Antibody substitutions against an ArsR/SmtB family transcription factor from Ktedonobacter

Target: VPSAYVWPRLHIIFEEDMLVALVYSIQQFQEEGSAPVPPERLLKLLRAAGDMTRLQILQLLSQRPRSTREIAGILNLTEAGISKHLKLLQDAGFVCPERSSYYVLYQSQREPLAEITRGLERLF

Starting antibody Fv, numbered sequentially along each chain: VH: QVQLQESGPGLVKPSETLSLTCTVSGGSLSNVILSWIRQPPGKGLEWIGYIIPGVETNYNPSLKSRVTISVDTAKNQFSLNLNSVTAADTAVYYCARQAILDEEDPDDSEVEDVWGQGTPVTVSS VL: DIVMTQSPLSLPVTPGEPASMSCRSSQSLLFFERHNLLDWYLQKPGQSPQLLIYLASYRASGVSDRFSGSGSGTNFTLKISRVEAEDVGVYYCMQGKGNPDTFGPGTKVDIK

Computed backbone of the complex, before any changes:
């Protein structure tokens, strides 16, 4: 008899030495009190954050706003490379640039982190 | 040597859209702040907004609902659209290009703050 | 909006003598405890504004060393060590810390 473990909002099936965590029927019936996170949106957020350099950038920006050059210096990477990463994070909503006179600083945004948390909790 | 030149109609009817273009010669539009500023007759200067290509665009809150600033990198130009104009929008309009400084040593930076000559715009029926 | 005020609004000057004018902001312009985001511009008659001083105290490229800026926080000063006839025009201070950028009302410098 195949064994199955059932938890609230998660249905786990073991098959052929492979653990397959399937979040399906139970999760589909869950009512959400806050705005739902569409699957395409969740994937966009995970792809943007799913990079070691971009996670390091987000960690640095969680401490305080920083310029592209400051981030590049701390991480020992080129400004052009950091700018590309910042654009990807900005397009997903993780960071927002702000100009003060001659300086352009990036700030972290908290809402995408909450969206990821809600979206992942619904899957598992 | 970087030069900026405004162009566009000098007379605009009330309720219509004011459209101006700034052509940049002798310099890049990359990694710079591209701004529009205006000066009503006999009055001081008012910042309209800016674009940093590929990074952000921001506007004076008093004008934000009516203003769009855009860039055309192929033509080395940036533009201002101001909707629903009134007589209060009569002014000389300037474009400007400013460097972005790094944080380490502002003394090493040669700041090139270049303005166009300005183009007068009258809003009148 | 950060309100900028300037005094005097009119400053008659004599060539060869020093001149001084001030600018005040309604909020501190100090950025990260390092730089004051305050610029000085000169608009000569019939011309567009030209940058004289940036970050309160640094002279822009090509600007005579007769011009100097000082101050911090909310109170700033522009000095001309020896006024020349070509210094006539309106001097504006501008803050870049808040949105929108805002200019002072200007100090009009004219020959006595």
């Amino acid at each position: 008899v195949p064994s199955a473990y059932v938890w609230p909002r998660l249905h786990i099936i073991f098959e052929e030495d492979m653990l397959v965590a399937l979040v399906y029927s139970i999760q589909q019936f869950q009512e959400e009190g806050s705005a739902p996170v569409p699957p395409e949106r969740l994937l966009k957020l995970l792809r943007a954050a799913g990079d070691m350099t971009r996670l390091q950038i987000l960690q640095l920006l969680s401490q305080r706003p920083r310029s592209t050059r400051e981030i590049a210096g701390i991480l020992n990477l080129t400004e052009a490379g950091i700018s590309k990463h910042l654009k990807l994070l900005q397009d997903a909503g993780f960071v927002c640039p702000e100009r003060s006179s001659y300086y352009v600083l990036y700030q972290s945004q908290r809402e995408p982190l909450a969206e990821i948390t809600r979206g992942l909790e619904r899957l598992f | 040597q970087v030069q900026l030149q405004e162009s566009g109609p000098g007379l605009v009817k009330p309720s219509e859209t004011l459209s101006l273009t700034c052509t940049v010669s002798g310099g890049s539009l990359s990694n710079v702040i591209l701004s529009w500023i205006r000066q009503p007759p006999g009055k001081g200067l008012e910042w309209i907004g800016y674009i940093i290509p590929g990074v952000e665009t921001n506007y004076n809150p008093s004008l934000k609902s009516r203003v769009t600033i855009s860039v055309d990198t192929a033509k080395n130009q940036f533009s201002l659209n101001l909707n629903s104009v009134t007589a209060a929008d009569t002014a000389v309009y300037y474009c400007a290009r400013q460097a972005i400084l790094d944080e380490e040593d502002p003394d090493d930076s040669e700041v090139e703050d270049v303005w166009g000559q300005g183009t007068p715009v009258t809003v009148s029926s | 909006d950060i309100v900028m005020t300037q005094s005097p609004l009119s400053l008659p000057v004599t060539p060869g003598e020093p001149a001084s004018m001030s600018c005040r902001s309604s909020q501190s312009l100090l950025f990260f405890e390092r730089h004051n985001l305050l610029d000085w511009y000169l608009q000569k008659p019939g011309q567009s504004p030209q940058l004289l001083i940036y970050l309160a105290s640094y002279r822009a490229s090509g600007v005579s060393d007769r011009f100097s800026g000082s101050g911090s926080g909310t109170n700033f000063t522009l000095k001309i060590s020896r006024v020349e006839a070509e210094d006539v025009g309106v001097y504006y201070c501008m803050q870049g810390k808040g949105n929108p950028d805002t200019f002072g009302p200007g100090t009009k410098v004219d020959i006595k």

All structures and binding changes here come from computation, not experiment.

Trial 1. Problem: Heavy-chain D102 forms a salt bridge with target R69, and light-chain F32 packs against target L105. Is predicted binding better or worse with D102E and F32R together? Solution: Better, and the pair becomes the baseline. E102 keeps the bridge and adds a hydrogen bond to target S67, plausibly through its longer reach. R32 still meets L105, though near the like-charged target R64. Neither substitution is tested alone.

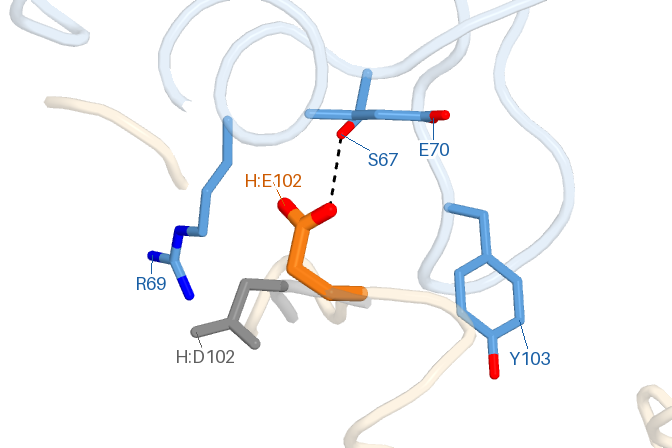
Heavy-chain D102E near target S67 and R69, with the old side chain gray, the new one orange and target residues blue. In every panel, a dashed line is a polar contact in that particular model; a bond that most other predictions lack is treated as absent in the text.

Trial 2. Problem: Heavy-chain Y50 rests against target R99, while heavy-chain L101 contacts target Y102 and Y103. Assess whether Y50R with L101I damages predicted binding. Solution: It does, severely, and the baseline stands. No reliable bound structure emerges. Placing arginine beside R99 may cause repulsion, but the two substitutions are confounded.

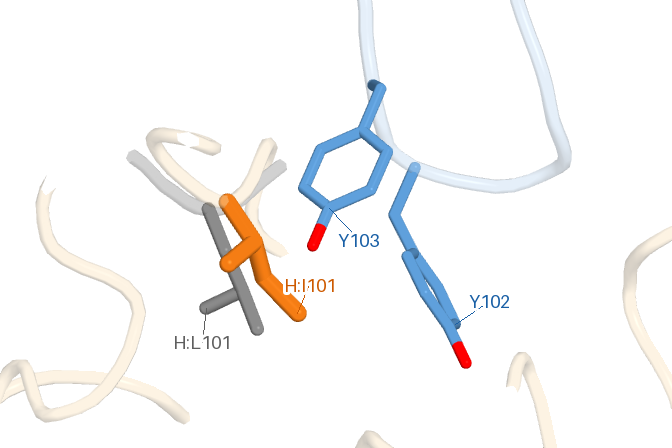
Heavy-chain L101I with target Y102 and Y103.

Trial 3. Problem: Heavy-chain L101 also makes a backbone hydrogen bond with target Y102. Classify L101I alone as affinity-enhancing, affinity-reducing or neutral. Solution: Affinity-reducing in the prediction, so it is set aside. Isoleucine keeps the same contacts, leaving the decline unexplained. The milder loss suggests that Y50R contributed in trial 2.

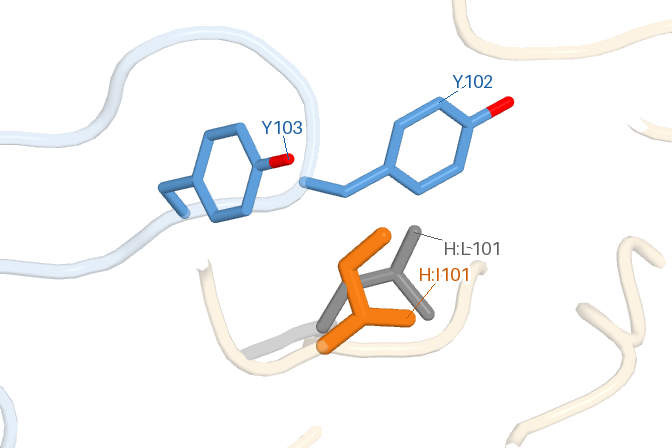
Heavy-chain L101I beside target Y102 and Y103.

Trial 4. Problem: Light-chain L37 lies against target S100, S101 and Y103. Would you expect L37Q to help engagement? Solution: No, it should hinder engagement, and L37 stays. Glutamine hydrogen-bonds to S101 but loses Y103, whose ring probably prefers a nonpolar neighbor. Heavy-chain E56 and E102 also lose their bonds to target R99 and R69, respectively.

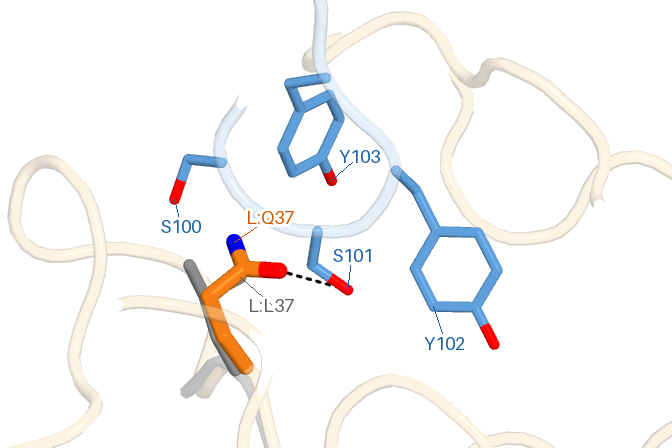
Light-chain L37Q with target S100, S101 and Y103.

Trial 5. Problem: Heavy-chain G54 only grazes target K87. Does G54N reduce affinity? Solution: No, predicted affinity seems steady, and the baseline is unchanged. Asparagine also just brushes K87, so it probably adds little.

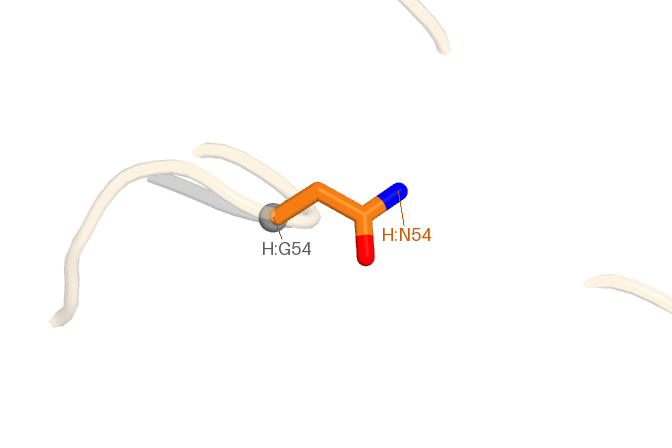
Heavy-chain G54N, with no target residue close enough to draw.

Trial 6. Problem: Heavy-chain E56 touches target P97 and hydrogen-bonds to the backbone of target R99. Does predicted binding get better or worse when E56M joins heavy-chain G54N and L101I? Solution: Better, and all three enter the baseline. Methionine gives up the hydrogen bond but lies along target P97, E98 and R99, while N54 and I101 keep their predecessors' contacts. Since neither companion helps alone, this broader packing is the likeliest cause, though E56M is never isolated.

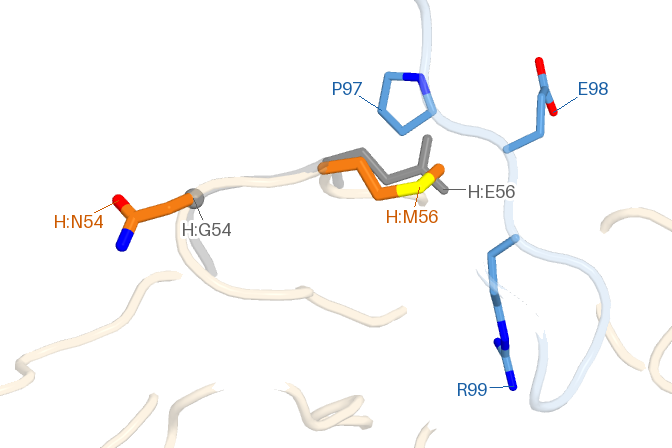
Heavy-chain E56M and G54N with target P97, E98 and R99.

Trial 7. Problem: Heavy-chain V111 touches target Y102, while light-chain N36 and K97 make no lasting target contact. Assess whether V111L, N36Y and K97S together damage binding. Solution: They don't; predicted binding is stable, and the baseline holds. Leucine preserves the nonpolar contact, and the other two remain unengaged. Heavy-chain Q98 gains a hydrogen bond to target R99, while light-chain L55 loses Y102.

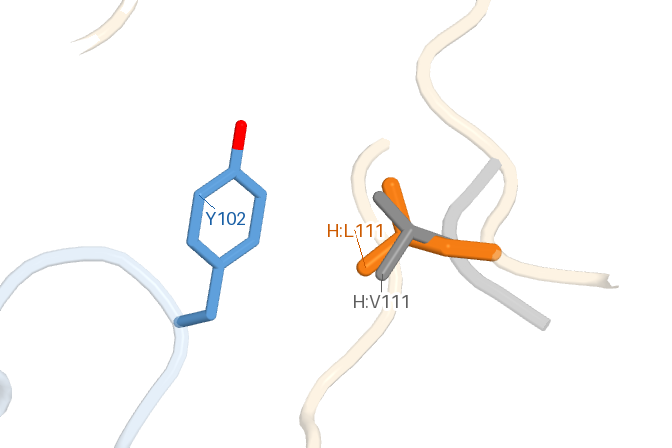
Heavy-chain V111L with target Y102.

Trial 8. Problem: Light-chain F31 contacts target S100 and Y103, and light-chain D39 hydrogen-bonds to target Y102. Classify the effect of F31M with D39L on affinity. Solution: Strongly affinity-reducing, by prediction; both are dropped. M31 loses S100, and L39 touches Y102 but cannot bond to its hydroxyl. Light-chain L55 loses Y102 too. Either substitution may be responsible, and a new bond from heavy-chain D113 to Y102 does not compensate.

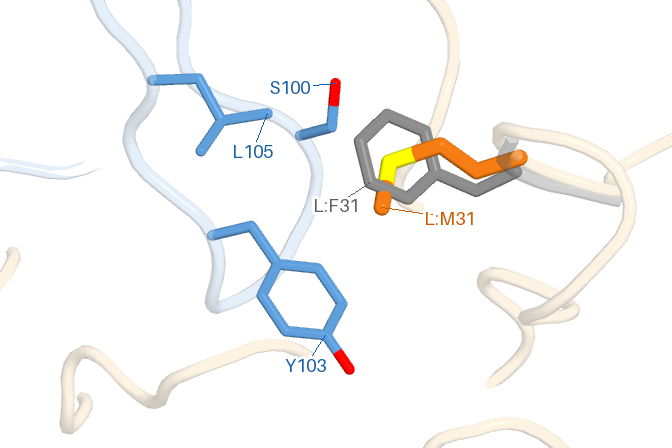
Light-chain F31M with target S100, Y103 and L105.

Trial 9. Problem: Heavy-chain Y50 meets target R99, heavy-chain V55 touches target P97 and bonds through its backbone to target Q90, and light-chain L37 covers target S100, S101 and Y103. Would you expect Y50F, V55P and L37V together to help? Solution: No, they should greatly hinder engagement, and none is kept. The modelled complex is too uncertain to read. Proline lacks a backbone hydrogen donor, phenylalanine lacks the hydroxyl and valine is shorter, so each could contribute.

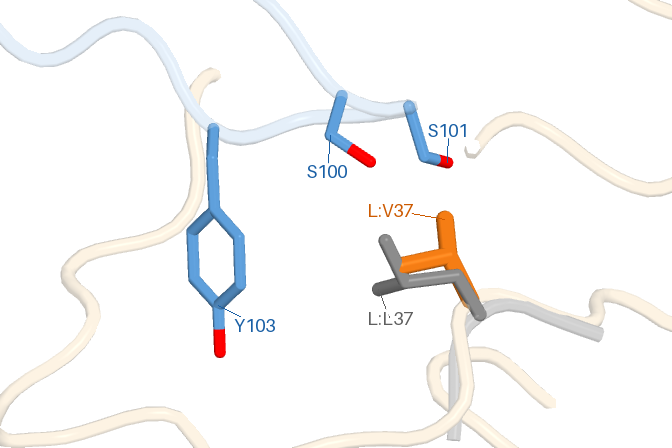
Light-chain L37V with target S100, S101 and Y103.

Trial 10. Problem: Heavy-chain I33 packs against target R99, and light-chain D39 bonds to target Y102. Does I33V with D39E reduce affinity? Solution: Yes, predicted affinity falls sharply, so the baseline remains. V33 still reaches R99, but the longer E39 bonds to target S101 instead of Y102. As in trial 8, heavy-chain D113 takes over that bond without rescuing the design. This implicates D39, although both trials include another substitution.

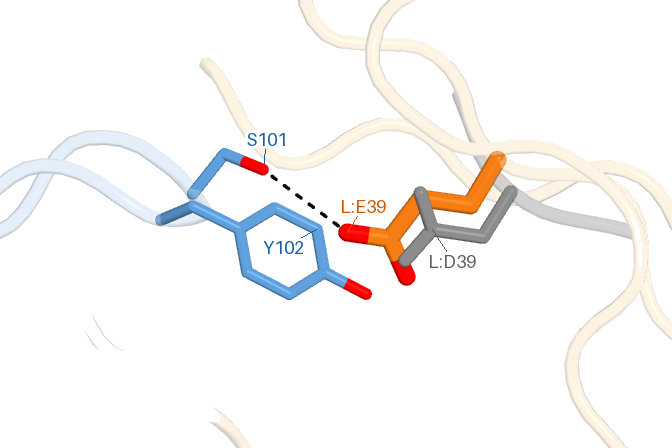
Light-chain D39E with target S101 and Y102.

Trial 11. Problem: Heavy-chain S109, in CDR-H3, has no persistent target contact. Is predicted binding better or worse with S109V? Solution: Better, and it joins the baseline. Valine makes no steady contact either, but heavy-chain D105 gains a salt bridge with target R69. The branched side chain may favor a loop shape that positions D105.

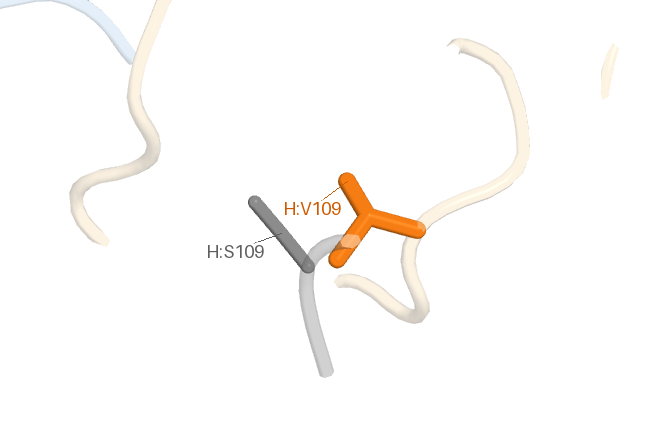
Heavy-chain S109V, with no target residue near enough to draw.

Trial 12. Problem: Light-chain G98, in CDR-L3, does not consistently touch the target. Assess whether G98H damages binding. Solution: It doesn't; computed binding holds level, and G98 stays. Histidine finds no steady partner, which probably explains its indifference.

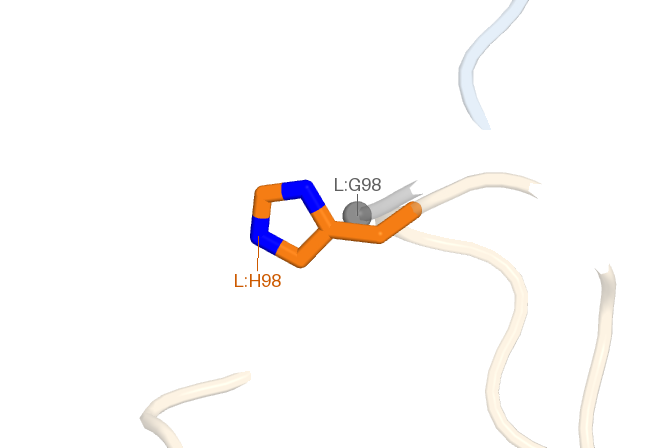
Light-chain G98H, with no target residue within drawing range.

Trial 13. Problem: Heavy-chain V111 sits against target Y102. Classify the effect of V111T on affinity. Solution: Predicted to be affinity-reducing, so valine remains. Threonine loses that contact, and heavy-chain D105 loses its bridge to target R69. With leucine tolerated in trial 7, this position seems to need nonpolar character more than an exact shape.

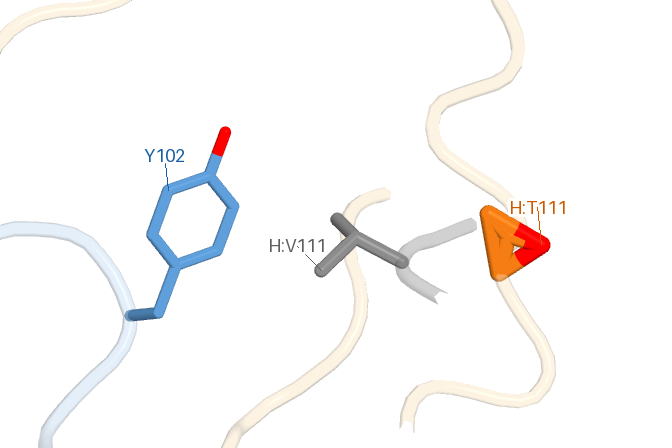
Heavy-chain V111T with target Y102.

Trial 14. Problem: Light-chain H35 packs against and hydrogen-bonds to target Y103, while light-chain K97 and P100 lack steady contacts. Would you expect H35I, K97S and P100T together to help? Solution: No, modelled engagement seems unaffected, and the baseline stands. I35 keeps only the packing, and S97 and T100 stay unengaged. Heavy-chain E103 replaces E102 in bridging target R69, and light-chain N99 bonds to target E98, perhaps offsetting lost packing by heavy-chain I52 and M56.

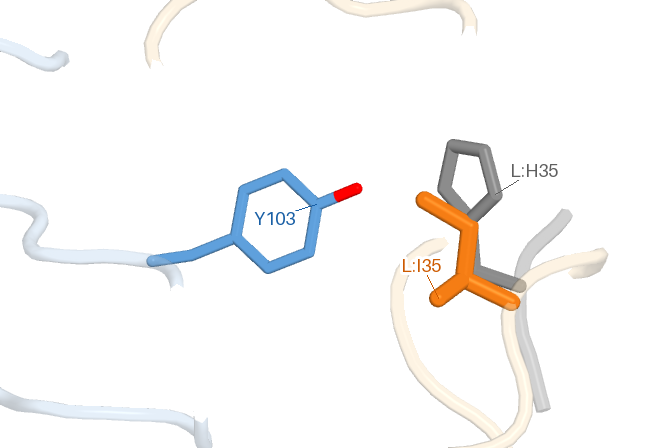
Light-chain H35I with target Y103.

Trial 15. Problem: Heavy-chain I100 touches target V104, heavy-chain E102 bonds to target S67 and R69, and light-chain H35 bonds to target Y103. Do I100V, E102W and H35L together reduce affinity? Solution: Yes, predicted affinity decreases, and none is kept. V100 and L35 retain their packing, though L35 cannot hydrogen-bond. W102 spreads over target S67, T68 and R69 without the polar bonds. Heavy-chain E103 bridges R69, but heavy-chain D105 no longer does, and Y103 loses packing partners. Weaker charge pairing is a plausible, unisolated cause.

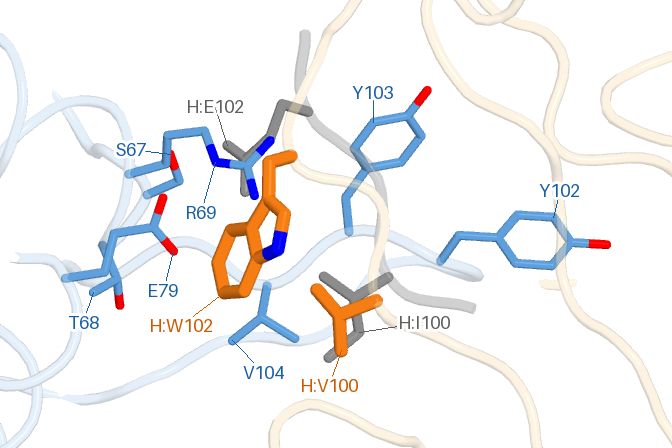
Heavy-chain E102W and I100V with target S67, T68, R69 and V104.

The best design comes from trial 11 and carries heavy-chain G54N, E56M, L101I, D102E and S109V, plus light-chain F32R. It has a confidently modelled interface and is predicted to bind far better than the start.

Final sequence: VH: QVQLQESGPGLVKPSETLSLTCTVSGGSLSNVILSWIRQPPGKGLEWIGYIIPNVMTNYNPSLKSRVTISVDTAKNQFSLNLNSVTAADTAVYYCARQAIIEEEDPDDVEVEDVWGQGTPVTVSS VL: DIVMTQSPLSLPVTPGEPASMSCRSSQSLLFRERHNLLDWYLQKPGQSPQLLIYLASYRASGVSDRFSGSGSGTNFTLKISRVEAEDVGVYYCMQGKGNPDTFGPGTKVDIK

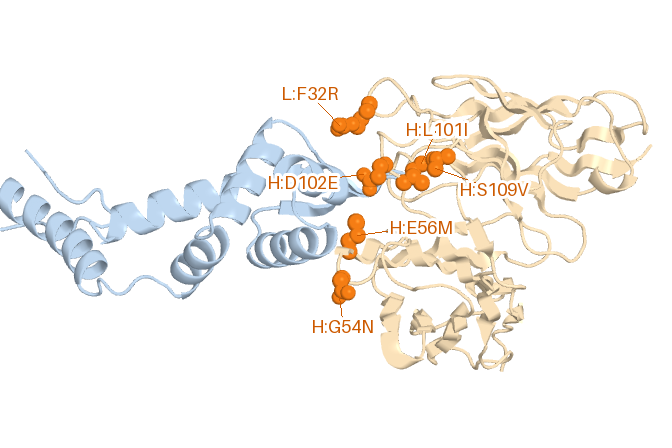
The final complex, with the target pale blue, the binder pale orange and side chains that differ from the start as orange spheres.

The predictions favor surrounding target Y102 and Y103 with nonpolar or aromatic side chains, notably light-chain F31 and L37 and heavy-chain V111, while light-chain D39 supplies a hydrogen bond to Y102. Backbone bonds from heavy-chain I101 and light-chain G96 also hold this target loop.

At target R69, they favor acidic heavy-chain E102 and D105, apparently helped indirectly by heavy-chain V109. Along target P97 to R99, they favor packing by heavy-chain I33, Y50, I52, V55 and M56, with light-chain D101 countering the arginine's charge.

They disfavor polar replacements at light-chain 37 and heavy-chain 111. On evidence from combined substitutions only, they also argue against replacing light-chain D39, removing the acid at heavy-chain 102, or putting a positive charge beside target R99.